# A minibinder against the strands of a bacterial peptidase A2 domain

The binder covers a patch of β-strands and adjoining loops on a bacterial peptidase A2 domain-containing protein. Valines and a tryptophan give this surface a nonpolar character, while several lysines add positive charge.

Target sequence: MATYSLELAGNLLLTKAAVAGPTGVKVVKLLVDTGSSYTILPVEVLESVACSPAESRERVRVVTGSGHLVLPKVSLAWLQCLGRKLDQMVVVAYTLPVGSFADGLLGMDFLRAVNARILITEGIIELDVDSQ

Starting minibinder, 94 residues: DRRRKQGVRRFFRLGKFLIQIDPLVEIREGEKVIVHKRVSSALILEKGKEPQIYPLNMSEPFDAKKYTEAEIEKEIEDFLNVAFEVVVNYIKAQ

Folding the sequences together gives this model.
């Protein structure tokens, strides 16, 4: 059992992630969001590591409070968050509004892949011990 | 007057490995410390072996003007901890 402390911003739970493409790695701050099916990363971050959303052939519909968006899926070299590295992780490209507390969202795609247990009151995430 | 200064070296231990991470820190114009969150590489040291250089090419967007001195130190520490975790997973994959 590995335990990770999350950053609290008001009632929001945040954590940092390393986003890797062919040309380098960018660190971003992500909102832990069990209400998002997808991990969502800013367009400019994806472009900066040579993971261009403009070259994506696959899109997904993401439901928002005011409607929905049709957004590109983008494949990373890897995503590392909470001590876990997911190779060739597919994410959704979207830049959050100015003034957001986070750069993007850490969605259920990641959280389920790492078997996360979220202890909301304590502001921590527990992961199973590394099966490797 | 811009100066480049490298003074925030960190060492992390992972079993038999000693991992050296040297962030690039650009120190100030005027009275303000200008801090860049950037690491070009990490050095992986193992007794009896040649050092291995891992090219991280890691950075994080950062506007130091929005932070107190104590908050900047915490942001640097958090950034370096992310860099260390990346190196850990690289070592595990070897």
């Amino acid at each position: 059992m590995a335990t990770y402390s999350l950053e609290l911003a008001g009632n929001l739970l945040l954590t940092k992630a390393a986003v890797a493409g062919p040309t380098g790695v960018k660190v971003v701050k992500l909102l832990v969001d069990t209400g998002s099916s997808y991990t969502i990363l800013p367009v400019e971050v994806l472009e900066s590591v040579a993971c261009s959303p403009a070259e994506s052939r696959e899109r997904v519909r993401v439901v928002t409070g005011s409607g929905h968006l049709v957004l590109p899926k983008v494949s990373l070299a890897w995503l590392q968050c909470l001590g876990r590295k997911l190779d060739q992780m597919v994410v959704v490209a979207y830049t959050l509004p100015v003034g957001s507390f986070a750069d993007g969202l850490l969605g259920m795609d990641f959280l389920r892949a790492v078997n996360a247990r979220i202890l909301i009151t304590e502001g921590i995430i527990e992961l199973d011990v590394d099966s490797q | 007057d811009r100066r480049r200064k490298q003074g925030v070296r960190r060492f992390f231990r992972l079993g038999k490995f000693l991992i050296q991470i040297d962030p690039l820190v650009e120190i100030r114009e005027g009275e303000k410390v200008i801090v860049h969150k950037r690491v070009s590489s990490a050095l992986i040291l193992e007794k009896g072996k040649e050092p291995q250089i891992y090219p991280l090419n890691m950075s994080e967007p950062f506007d130091a003007k929005k932070y107190t001195e104590a908050e900047i130190e915490k942001e640097i520490e958090d950034f370096l901890n992310v860099a260390f975790e990346v190196v850990v997973n690289y070592i595990k994959a070897q």

Binder residues N57 to E60 run from a loop into strand 6, alongside the target strand that carries V25, K26 and V27. The binder's helix 1 reaches from target K16 to target W78 and Q80. All structures and outcomes here are computed, so every verdict on binding is a prediction from a modeled interface, not a measurement. Each mutant is made from, and compared with, the best design so far, called the working design. Substitutions are always in the binder.

## Helix 1 and strand 6

The mutant E71→Q ranks level with the starting design, which stays the working design. Neither side chain makes a lasting contact with the target from this helix 1 position, so removing the charge appears to matter little.

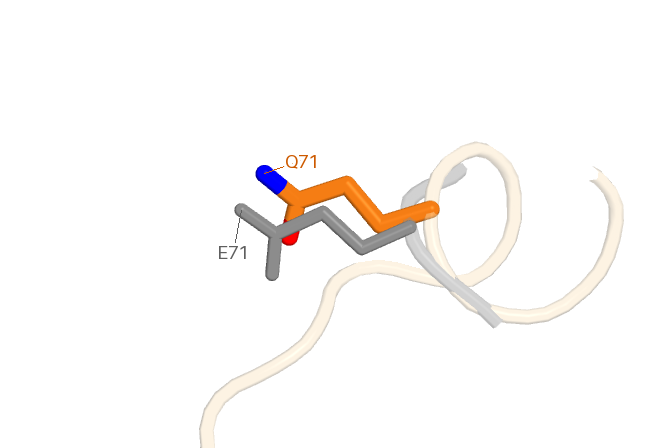
Binder substitution E71→Q, with the old side chain gray and the new one orange; target residues, blue in these close-ups, are too distant to be drawn here. Only one of the repeated predictions is pictured each time, with dashes for its possible hydrogen bonds; only those that persist from model to model count as bonds in the text.

Combining E60→D with E75→Y brings a large predicted loss. In the working design, both glutamates form salt bridges with target K16, and E60 also rests against that lysine and target V27. The mutant cannot be placed reliably on the target. Shortening one acid and removing the other plausibly disrupts the arrangement around the lysine, though their effects cannot be separated here.

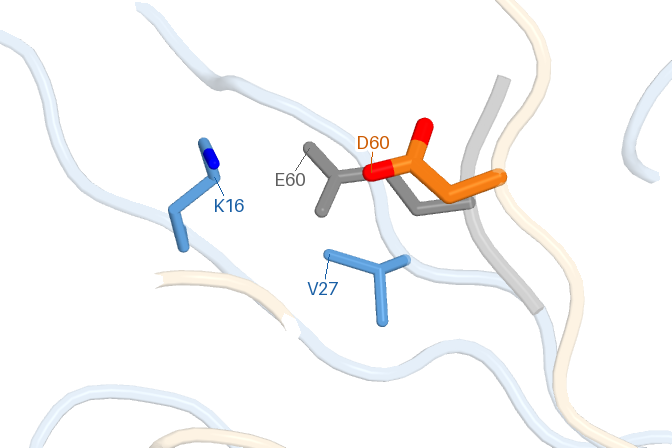
Binder substitution E60→D, with target K16 and V27.

M58→Y scores far below the working design. The methionine, on strand 6, lies against target V25 and V27, and with tyrosine no dependable binding geometry emerges. A flexible nonpolar chain probably fits these valines in a way that a rigid ring with a polar tip cannot.

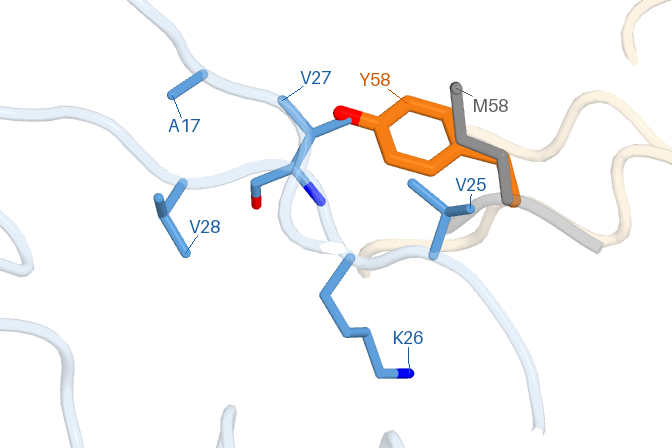
M58→Y laid onto the earlier design's pose, with target A17, V25, K26, V27 and V28.

Together, S59→D and V86→P are predicted to weaken binding greatly. The backbone of S59 hydrogen-bonds to the backbone of target V25 and V27, pairing the strands, and the serine also bonds to target K26. On helix 1, V86 touches target W78. The mutant's placement is uncertain. Proline tends to disrupt helices and aspartate is poorly suited to strands, so either could be responsible.

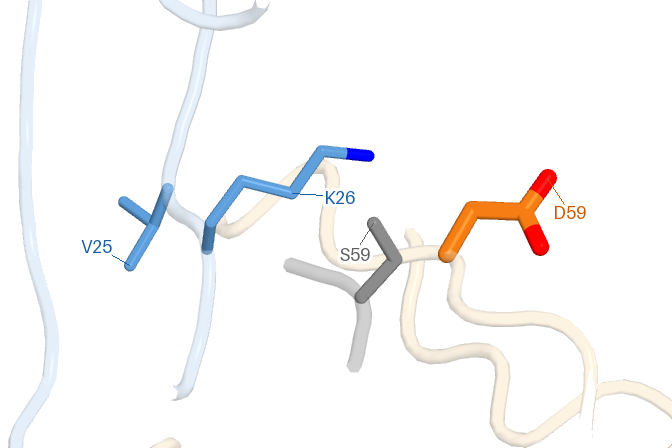
S59→D superimposed on the earlier design's pose, beside target V25 and K26.

E85→D leaves the ranking about where it was and is not kept. The hydrogen bond from this helix position to target Q80 involves backbone and survives, which may explain why a shorter side chain is tolerated. Elsewhere, binder K65 comes near the similarly charged target K29.

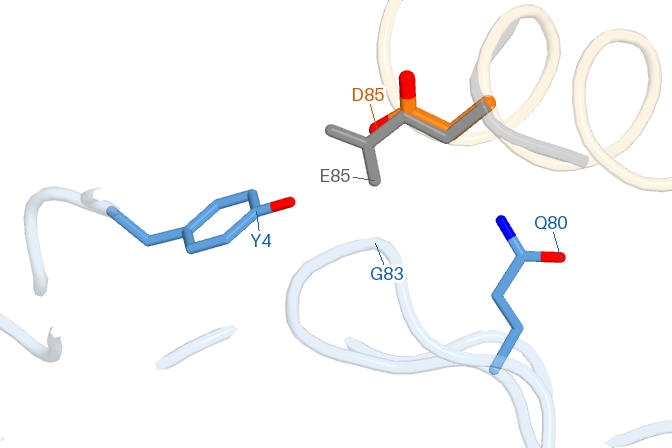
Binder substitution E85→D, with target Y4, Q80 and G83.

The mutant S59→W underperforms badly in silico. Serine takes part in the strand pairing and bonds to target K26, whereas the tryptophan version has no trustworthy position on the target. A bulky ring may keep the backbones from meeting closely.

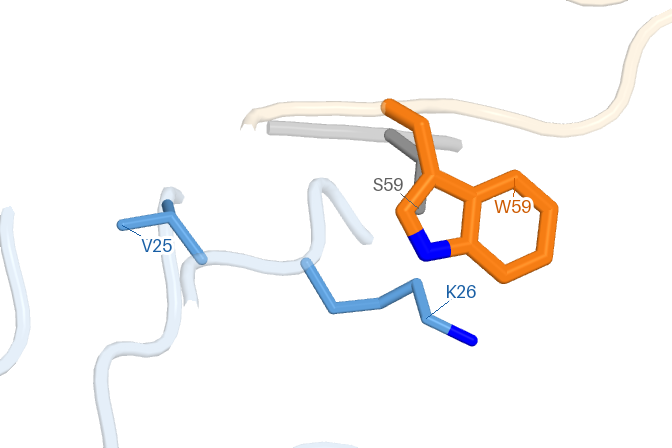
Binder substitution S59→W, beside target V25 and K26.

With E60→F and V82→G, the design ranks far lower. Phenylalanine cannot reproduce the salt bridge from E60 to target K16. V82 only grazes target K16, A18 and V27, but glycine there could loosen helix 1 or leave a cavity. The modeled complex is too uncertain to show new contacts, and neither substitution can be blamed alone.

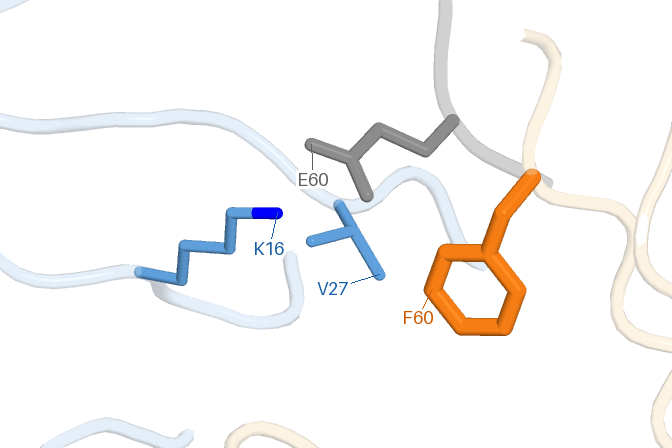
E60→F laid onto the earlier design's pose, with target K16 and V27.

E60→Y scores on a par with the working design and is not adopted. Tyrosine gives up the salt bridge but still leans on target K16 and V27, so a negative charge at position 60 seems dispensable. Other shifts may compensate: binder K74 gains a salt bridge to target E7, and binder K37 no longer sits by target K16, although new like-charge pairings appear. Tolerance of this ring also casts some suspicion on V82→G in the previous mutant.

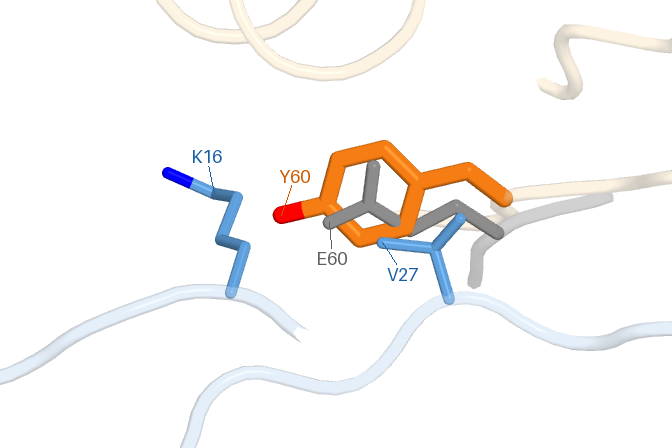
Binder substitution E60→Y, with target K16 and V27.

## The rim of the interface and the scaffold behind it

The pair K37→P and Y54→K yields a large predicted gain and becomes the working design. K37, on strand 3, had placed a positive charge near target K16, while Y54, on strand 5, only brushed target W78. Neither replacement keeps a steady contact. Strand 6 also adjusts: S59 and P61 settle against target K26, while S59 loses its hydrogen bond to that lysine and M58 its contact with target V27. Relief of charge repulsion is a reasonable explanation, but neither substitution is tested alone.

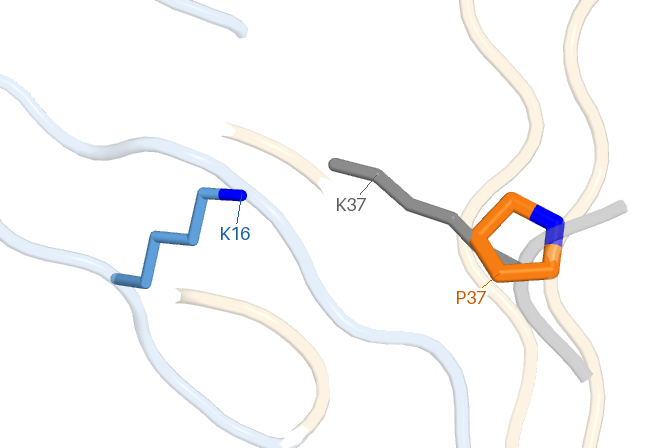
Binder substitution K37→P, with target K16.

Q6→L ranks lower than the new working design and is dropped. This strand 1 position has no persistent contact with the target before or after, so the contacts do not explain the loss.

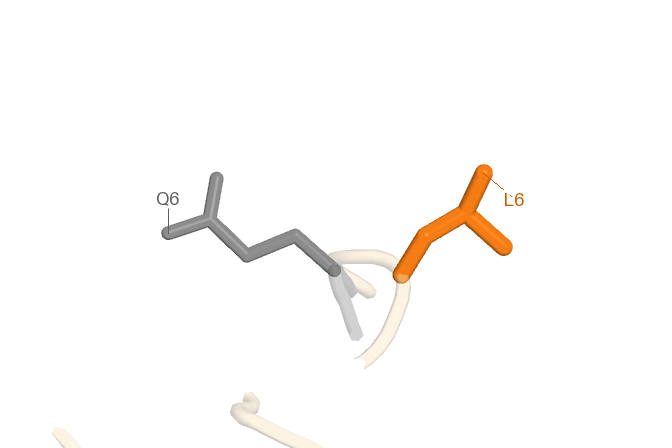
Binder substitution Q6→L, with no target residue near enough to draw.

P23→A outperforms the working design in silico and is carried forward. Neither residue engages the target from this site on strand 2. Alanine restores a backbone NH and might let the strand form more easily, but the interface itself offers no explanation.

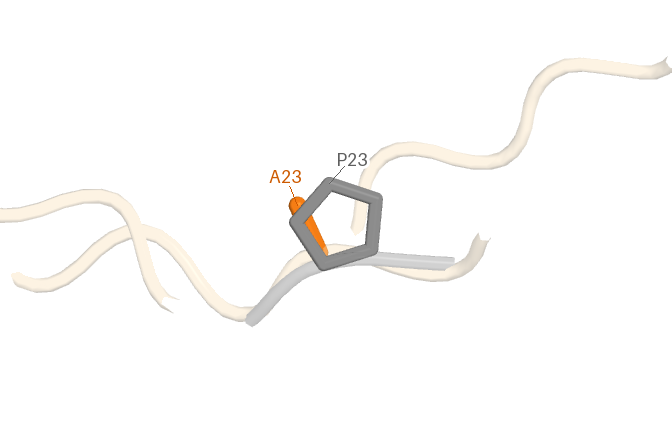
Binder substitution P23→A, with no target residue in drawing range.

A mutant carrying L56→E and K74→S scores far below the working design. The loop residue L56 lightly touches target V25, and K74 on helix 1 by now forms a salt bridge with target E7. Both contacts disappear, although M58 regains its contact with target V27. The cost could come from the missing salt bridge, from putting a charge near a nonpolar surface, or from both.

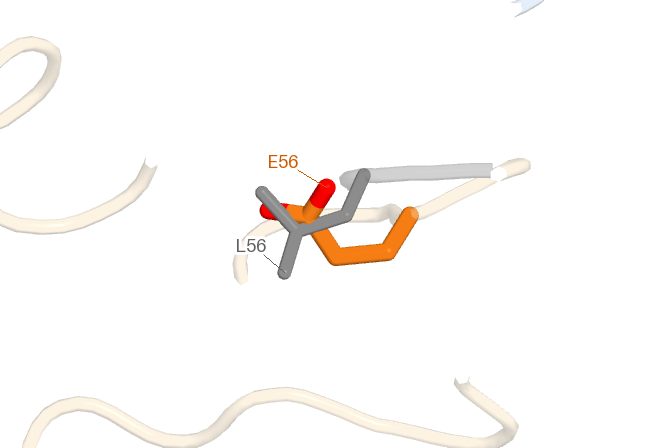
Binder substitution L56→E, with no target residue close enough to show.

## Around target K16, K26 and V27

F79→E is predicted to weaken binding sharply. The phenylalanine extends from helix 1 to cover target V27, and the glutamate mutant finds no convincing docked arrangement. Burying a carboxylate against valine would cost it its surrounding water without supplying a polar partner, which is a likely cause.

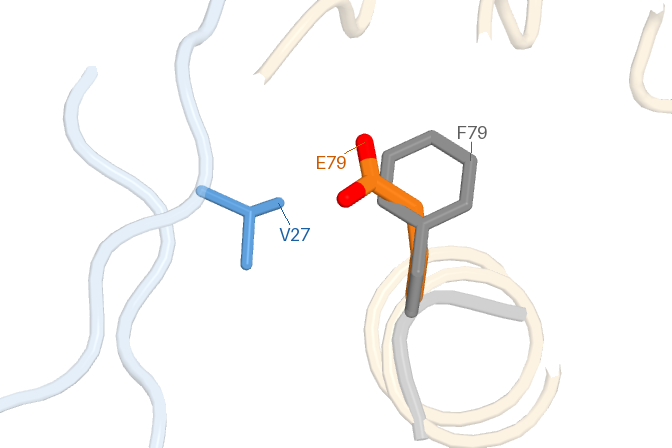
F79→E superimposed on the earlier design's pose, with target V27.

Pairing M58→E with E85→D gives a large predicted loss. Beforehand, M58 sits against target V25 and E85 has its backbone hydrogen bond with target Q80; afterward, the binder's position is unresolved. Since E85→D alone was neutral in the starting design, M58→E is the likelier cause. As with tyrosine, the result suggests that this site suits a pliable, nonpolar side chain.

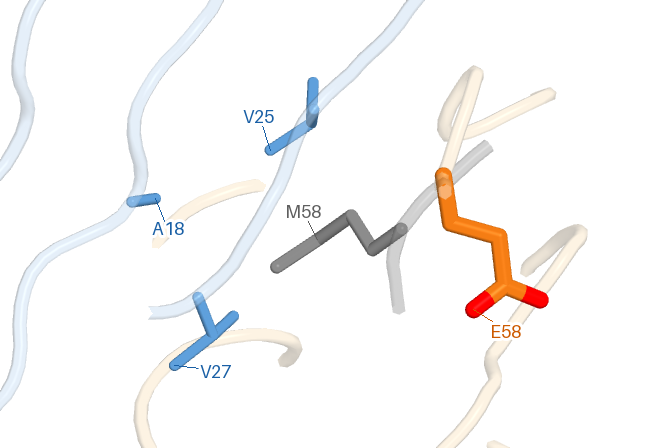
Binder substitution M58→E, with target A18, V25 and V27.

On its own, E60→D ranks far lower. Aspartate keeps the salt bridge to target K16 and the contact with target V27, but it no longer lies against the lysine, and binder K74 loses its salt bridge to target E7. Tyrosine, which lost the charge but kept the packing, was tolerated. Reach therefore seems to matter more than charge at position 60.

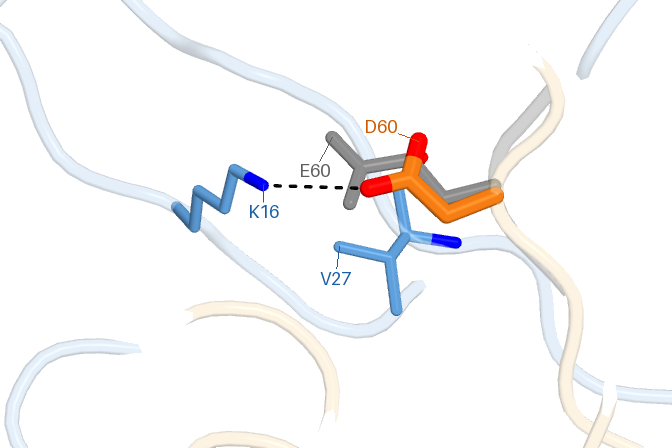
Binder substitution E60→D, beside target K16 and V27.

E60→Q with D78→W produces no appreciable predicted change, and the working design stands. Glutamine stays against target K16 and V27 and trades the salt bridge for a hydrogen bond, consistent with the importance of reach. On helix 1, D78 had touched target K16 while sitting near the negative target E7. Tryptophan removes that charge and spreads over target E7, T15, K16 and K29. The broader contact brings no net benefit, though the substitutions could be offsetting each other.

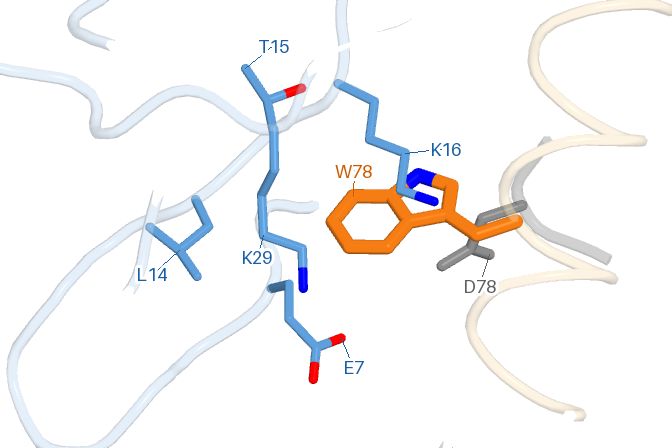
Binder substitution D78→W, with target E7, L14, T15, K16 and K29.

P61→T scores above the working design and is kept. Proline simply rested against target K26, whereas threonine hydrogen-bonds to it. M58 also recovers its contact with target V27, while packing is lost between S59 and target K26 and between V82 and target K16. Threonine favors strands and has a hydroxyl suited to a lysine neighbor, and either property may contribute.

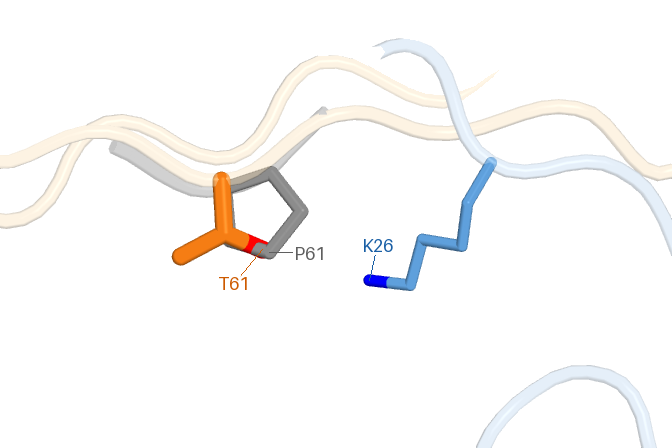
Binder substitution P61→T, with target K26.

## The interface as a whole

The best design carries P23→A, K37→P, Y54→K and P61→T. It ranks far higher than the start, and its interface is predicted with confidence.

Final sequence: DRRRKQGVRRFFRLGKFLIQIDALVEIREGEKVIVHPRVSSALILEKGKEPQIKPLNMSETFDAKKYTEAEIEKEIEDFLNVAFEVVVNYIKAQ

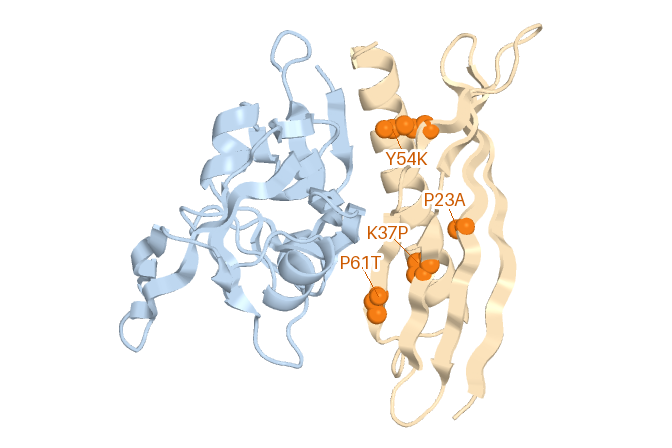
The whole final complex, with the target pale blue, the binder pale orange and the side chains that differ from the start as orange spheres.

The predictions favor a binder that pairs its backbone with target V25 and V27 through N57 and S59, then covers the target's nonpolar side chains. M58, F79 and V82 meet the valines, and V86 meets target W78. Farther along the helix, E85 and N89 hydrogen-bond with target Q80.

On strand 6, the favored pattern is a flexible nonpolar residue at 58, a small serine at 59, a side chain long enough to lie against target K16 at 60, and a hydrogen-bonding threonine at 61. Keeping positive charge at position 37 away from target K16 may also help, and alanine is preferred to proline at binder position 23 for reasons the contacts do not reveal.

The predictions disfavor acids facing the target's valines, bulky rings at 58 or 59, and a shortened side chain at 60. With less certainty, because these substitutions came in pairs, they also argue against glycine or proline on the contact face of helix 1, and against giving up L56 and K74 together.